Researcher: The target is a PP2C-family Ser/Thr phosphatase, or possibly one domain of it, and the binder is a 78-residue minibinder.

Target sequence: MPEAATHSRTLPLADGAIELQWAELTHTGRRREVNQDAVLARYPLFVVADGMGGHIGGEIASSSTIARLESMVGKGEVSPKNIEKALSKAVGDIASHPEATDDGTGTTVTGVYLDTSTAEPTWVTLNIGDSRVYLFRDGGLAQVTTDHSVVQELIAAGRLSPEEAENHPYGNVITRAVGPSDGVAPDYVRLEVVDGDRFVICSDGLTKELTDYGILHFLLQHDDPAAAAAAMLDAALENGGRDNITIIVLNVHRTGSSPTVD

Starting binder: GKESFEGIIKEPMTKEEVKEMLEEIAEYLGLNLKVLEEEKKVLEVEFSSPKSPKKLVLKSKFSKKSKDRAKKMNIEKL

What does the site look like?

Modeller: The target offers a helix bearing Val150, Val151 and Leu154, a long loop running through Pro169, Asn172 and Ile174, and an acidic cluster of Asp50, Asp130 and Asp204. Every structure and outcome here is a prediction, with no binding measurements behind it.

Researcher: The first round swaps the binder's isoleucine 9 to leucine, in a loop that grazes the target's Asn172 and Val173. Would you expect that to destabilise the complex?

Modeller: No, the complex is predicted to be stabilised, so this becomes the running best. Leucine brushes the same residues and also the target's Met52. Moving the side chain's branch outward may improve the fit, though such faint contacts explain little.

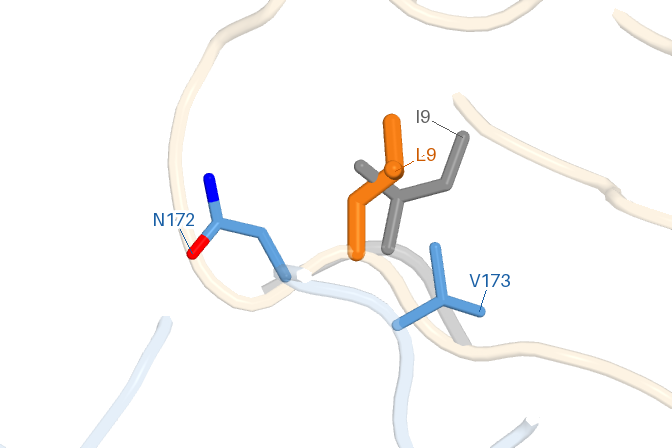
Isoleucine 9 to leucine beside Asn172 and Val173, with the old side chain gray, the new one orange and target residues blue. Throughout, dashed lines are the polar contacts of just the one model drawn; only those that persist from model to model count as bonds in the text.

Researcher: Next is isoleucine 8 to proline. This first-strand residue makes a backbone hydrogen bond with the target's Ile174 and packs against Arg176 and Pro180. Does the variant at least match the running best?

Modeller: No, it is predicted to fall far short, with no reliable binding pose. Proline lacks a backbone NH and suits strands poorly, so it probably disrupts the pairing as well as losing isoleucine's packing.

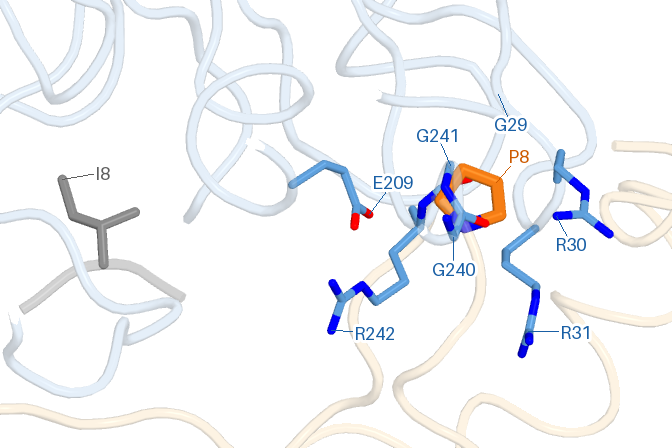
Overlay of isoleucine 8 to proline, with target residues including Arg30, Arg31, Glu209 and Arg242.

Researcher: Would leucine 56 to glycine help the binder engage? That leucine, on the fourth strand, rests against the target's Val150.

Modeller: No, it should hinder engagement severely, and the binder's placement becomes uncertain. Glycine presumably leaves a gap in the hydrophobic contact and loosens the strand.

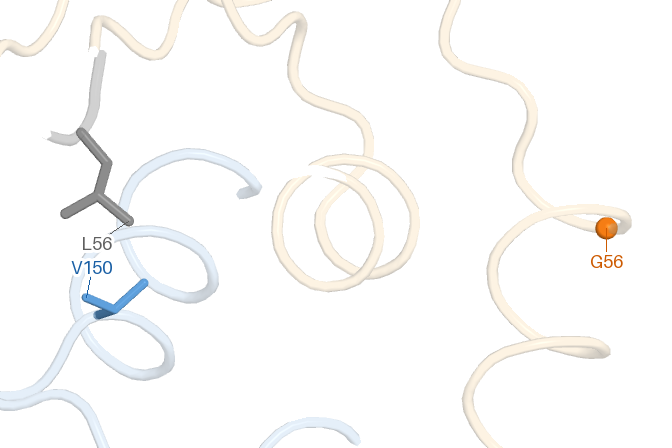
Overlay of leucine 56 to glycine, with the target's Val150.

Researcher: The binder's terminal Leu78 hydrogen-bonds through its backbone to the target's Glu209 and Thr211, and packs against Leu210, Ala235 and Asn239. Would leucine 78 to glutamine destabilise the complex?

Modeller: Yes, the complex is likely destabilised. The binder shifts, and glutamine only skims the target's Arg242. A polar amide may be unable to hold the strand's end where leucine does.

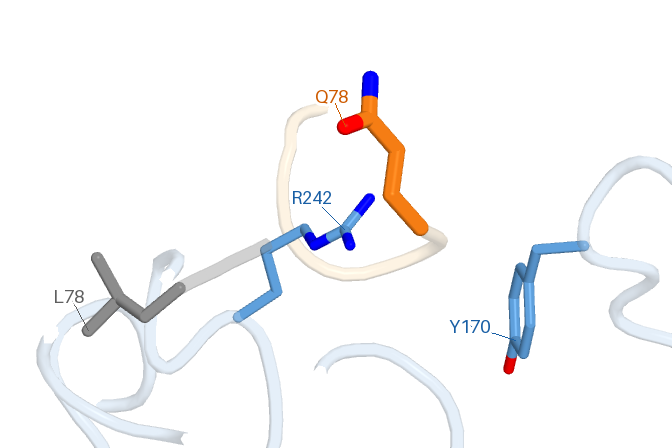
Overlay of leucine 78 to glutamine, with the target's Tyr170 and Arg242.

Researcher: On that same strand, Ile75 lies against the target's Arg242. Does isoleucine 75 to glutamine measure up to the running best?

Modeller: No, it falls short in the prediction. The pose moves, and glutamine finds no lasting target contact. Isoleucine may suit both the strand and the hydrocarbon part of arginine better.

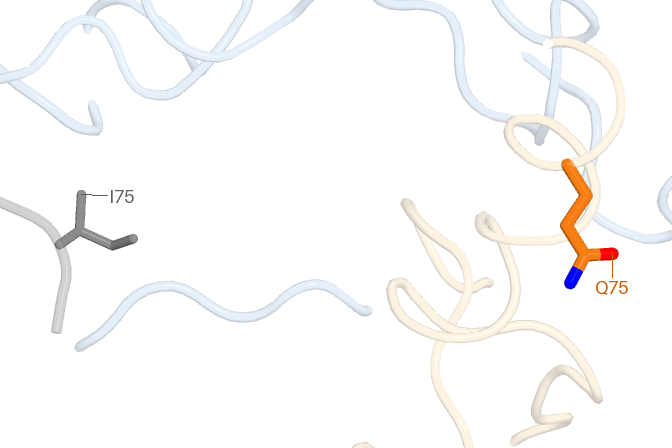
Overlay of isoleucine 75 to glutamine, with no target residue close enough to draw.

Researcher: The binder's loop residue Lys10 forms salt bridges with the target's Asp50, Asp130 and Asp204, packs against Ile174 and shares a backbone hydrogen bond with Asn172. Would lysine 10 to tyrosine aid engagement?

Modeller: No, it should be a major hindrance, and no dependable pose emerges. The acidic cluster likely needs the positive charge on lysine's slim, flexible chain, which a bulky neutral ring cannot supply.

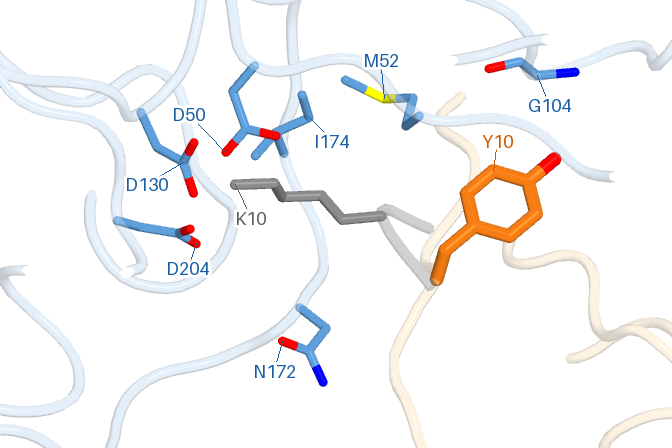
Overlay of lysine 10 to tyrosine, with target residues including Asp50, Asp130, Asn172 and Asp204.

Researcher: Would phenylalanine 5 to leucine destabilise the complex? The ring sits on the binder's first strand, against the target's Val150, Glu153 and Thr175.

Modeller: Yes, the predicted destabilisation is large, leaving no trustworthy pose. Leucine is still hydrophobic, so the ring's size and flat shape seem to matter.

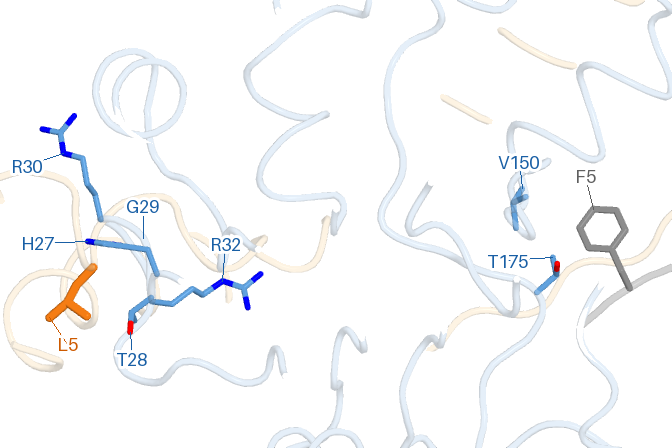
Overlay of phenylalanine 5 to leucine, with target residues including Arg32, Val150 and Thr175.

Researcher: Back to the binder's Ile8, which pairs with the target's Ile174 and contacts Arg176 and Pro180. Does isoleucine 8 to alanine hold its own against the running best?

Modeller: No, it is predicted to be far weaker, again without a convincing pose. Alanine keeps the backbone NH, so that alone is not enough. Both swaps here suggest that the branched side chain matters, for packing or for keeping the strand extended.

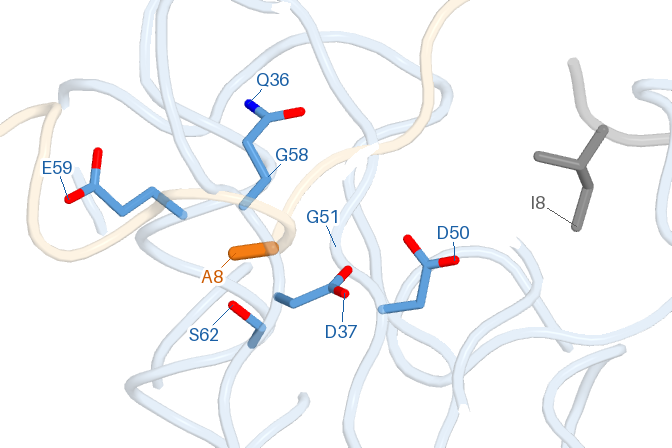
Overlay of isoleucine 8 to alanine, with target residues including Asp37, Asp50 and Glu59.

Researcher: And the binder's Leu56 again, against the target's Val150: would leucine 56 to phenylalanine help engagement?

Modeller: No, it should hinder it, though less than glycine. The binder shifts, the ring lands on the target's Leu154 and Ala157, and the binder's Tyr28 loses its packing on Asn167. This position seems to prefer a medium-sized hydrophobic side chain.

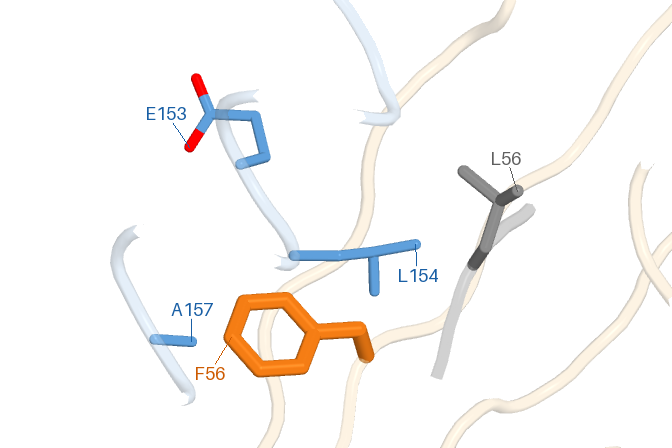
Overlay of leucine 56 to phenylalanine, with the target's Glu153, Leu154 and Ala157.

Researcher: The binder's Ser60, also on the fourth strand, has no consistent target contact. Would serine 60 to glycine destabilise the complex?

Modeller: No, the complex is likely stabilised, and the swap is kept. Glycine makes no steady contact either, but the pose changes. The binder's Leu9 now packs on the target's Val173, Lys51 forms a salt bridge with Glu164, and Ser52 hydrogen-bonds to Ala157's backbone. Meanwhile, the binder's Phe5 leaves Val150, Met13 leaves Asn172, and Tyr28 loses a hydrogen bond to Glu164's backbone. The benefit looks indirect, perhaps from added flexibility.

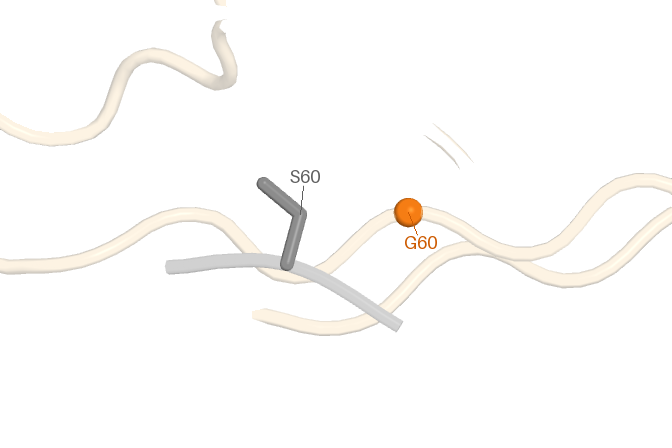
Overlay of serine 60 to glycine, with no target residue close enough to draw.

Researcher: The binder's first-strand Glu6 only grazes the target's Ile174 and Thr175. I need something at least as good as the running best. Does glutamate 6 to phenylalanine clear that bar?

Modeller: No, it is predicted to miss by a wide margin. The ring grazes the same residues, but the binder moves, Lys51 loses the target's Glu164, and Ser52 loses Ala157 and Gly158. The local contacts don't explain why.

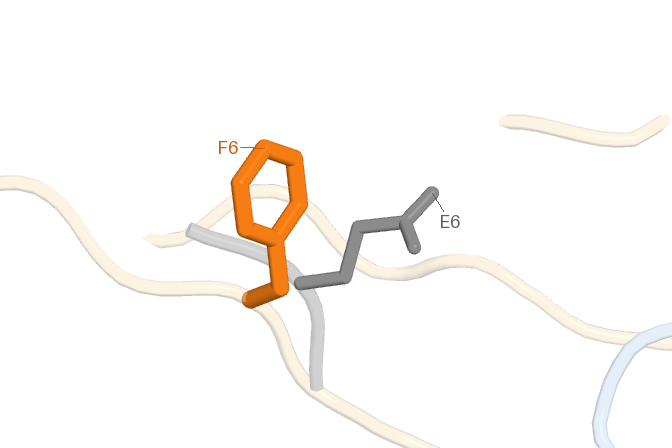
Glutamate 6 to phenylalanine, with no target residue close enough to draw.

Researcher: The binder's Ser52, in a loop, hydrogen-bonds to the backbone of the target's Ala157 and packs against Gly158 and Arg159. Would serine 52 to alanine improve engagement?

Modeller: No, engagement should suffer. Alanine just brushes Ala157 and the pose shifts. The binder's Glu11 and Glu24 gain packing on Asn172 and Pro169, but Leu9 leaves Val173, and the salt bridges from Lys51 to Glu164 and Lys77 to Glu153 go. Serine's hydroxyl probably pins this loop to the end of the target's helix.

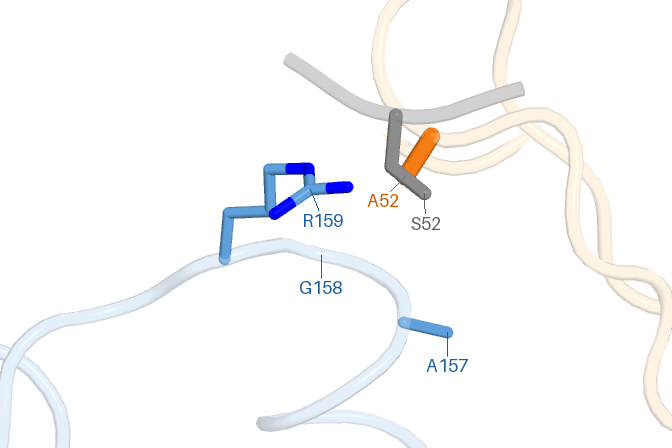
Serine 52 to alanine, with the target's Ala157, Gly158 and Arg159.

Researcher: On the binder's helix, Ile25 packs against the target's Val151. Would isoleucine 25 to glutamate destabilise the complex?

Modeller: Yes, it is likely badly destabilised, with no credible pose. Burying a negative charge against valine would strip away its water and offer no partner in return.

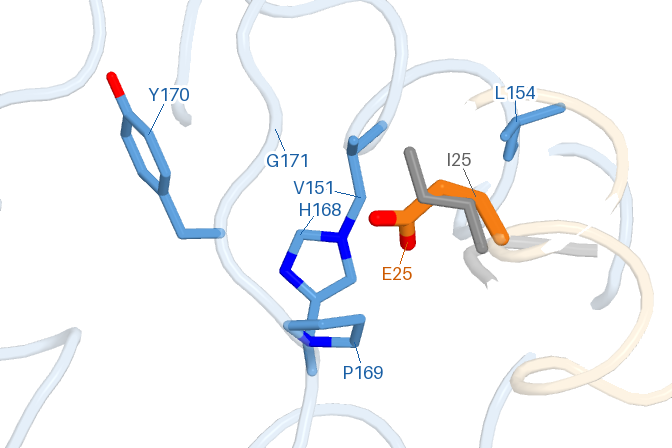
Isoleucine 25 to glutamate, with target residues including Val151, Leu154 and Pro169.

Researcher: The binder's Lys41 is in a loop with no persistent target contact. Is lysine 41 to arginine at least as good as the running best?

Modeller: Yes, it is predicted to surpass it, and it carries forward. Arginine keeps the charge and has no steady hold on the target either, so the contacts leave this gain unexplained.

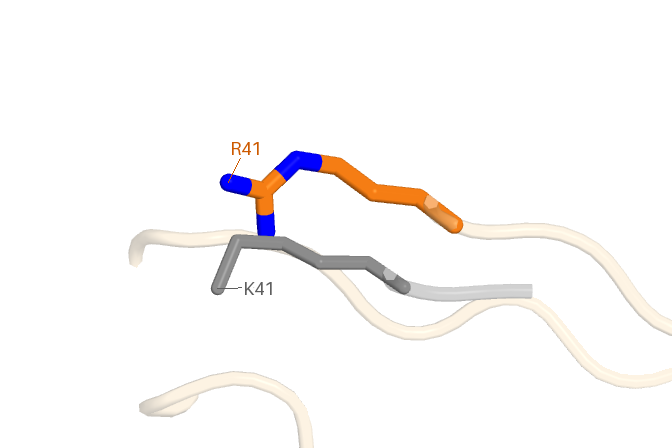
Lysine 41 to arginine, with no target residue close enough to draw.

Researcher: The binder's Leu9 now packs against the target's Val173. Would leucine 9 to glutamine help it engage?

Modeller: No, it should hinder engagement greatly, and the pose becomes unreliable. Isoleucine and leucine both support a pose here, which suggests that Val173 needs a nonpolar neighbour.

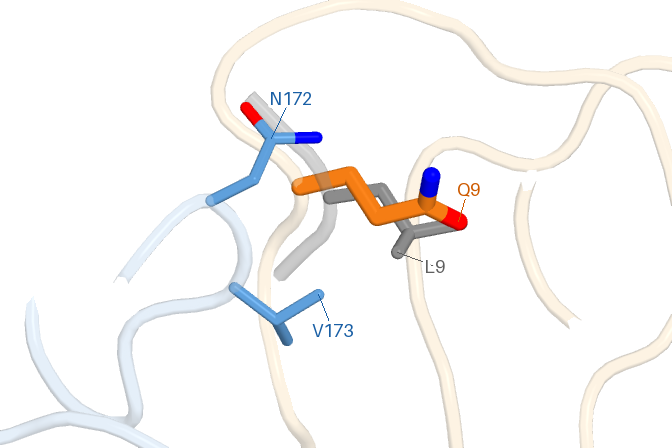
Leucine 9 to glutamine, with the target's Asn172 and Val173.

Researcher: The binder's Leu31, in the loop after its helix, lies against the target's Leu154. Would leucine 31 to asparagine destabilise the complex?

Modeller: Yes, a large loss of stability is predicted, with no well-defined pose. A shorter, polar side chain probably covers Leu154 poorly and may weaken the binder's own packing.

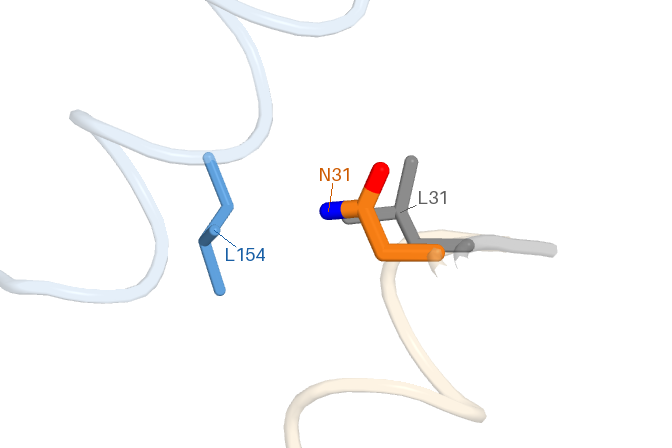
Overlay of leucine 31 to asparagine, with the target's Leu154.

Researcher: The binder's loop residue Lys54 rests on the target's Ala157. Does lysine 54 to asparagine reach the standard of the running best?

Modeller: Yes, the prediction puts it ahead, so it is kept. Asparagine retains the packing and adds a hydrogen bond to Ala157's backbone. The binder's Met13 regains Asn172, and Tyr28 packs on Glu166. The short amide seems well placed to help cap the target's helix.

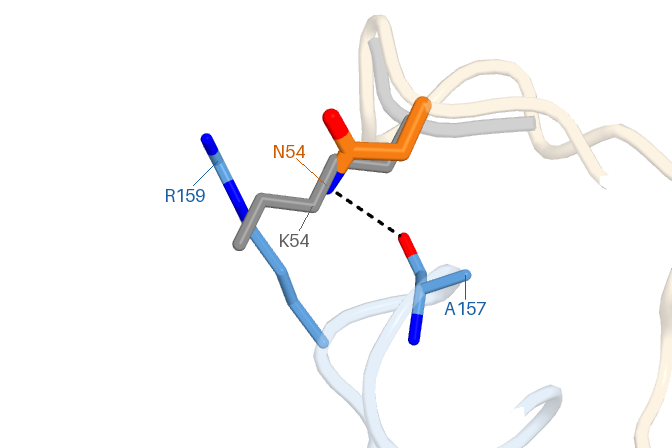
Lysine 54 to asparagine, with the target's Ala157 and Arg159.

Researcher: Which design is best overall?

Modeller: That one, combining isoleucine 9 to leucine, serine 60 to glycine, lysine 41 to arginine and lysine 54 to asparagine. It is predicted to be far better than the start, with a confidently modelled interface.

Final binder: GKESFEGILKEPMTKEEVKEMLEEIAEYLGLNLKVLEEEKRVLEVEFSSPKSPNKLVLKGKFSKKSKDRAKKMNIEKL

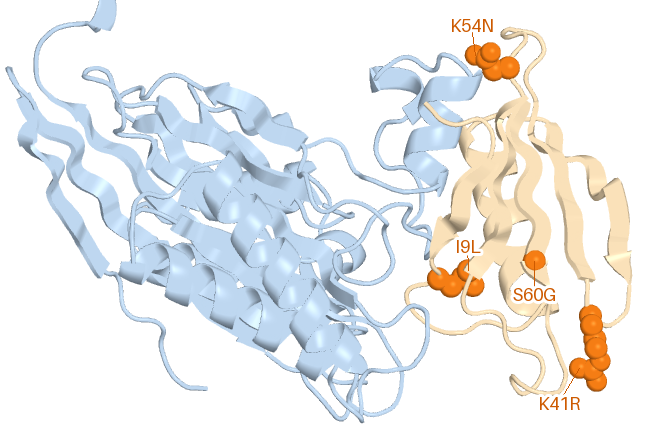
The final complex, with the target pale blue, the binder pale orange and side chains that differ from the start as orange spheres.

Researcher: So what does this target want from a binder?

Modeller: The predictions favor an anchoring strand and loop: an aromatic ring at binder position 5 against the target's Glu153 and Thr175, isoleucine at 8 pairing with Ile174, leucine at 9 against Val173, and lysine at 10 in the acidic cluster. They favor aliphatic side chains at 25, 31 and 56 over the helix bearing Val151 and Leu154, and small hydrogen-bond donors at 52 and 54 for Ala157's backbone. Glycine at 60 and arginine at 41 appear to help indirectly.

They disfavor polar or charged side chains on the hydrophobic contacts, proline or alanine at 8, a smaller side chain at 5, glycine at 56, and the rings tried at 6, 10 and 56. Glutamine at 75 or 78 is also disfavored, although neither position is among the final modelled contacts.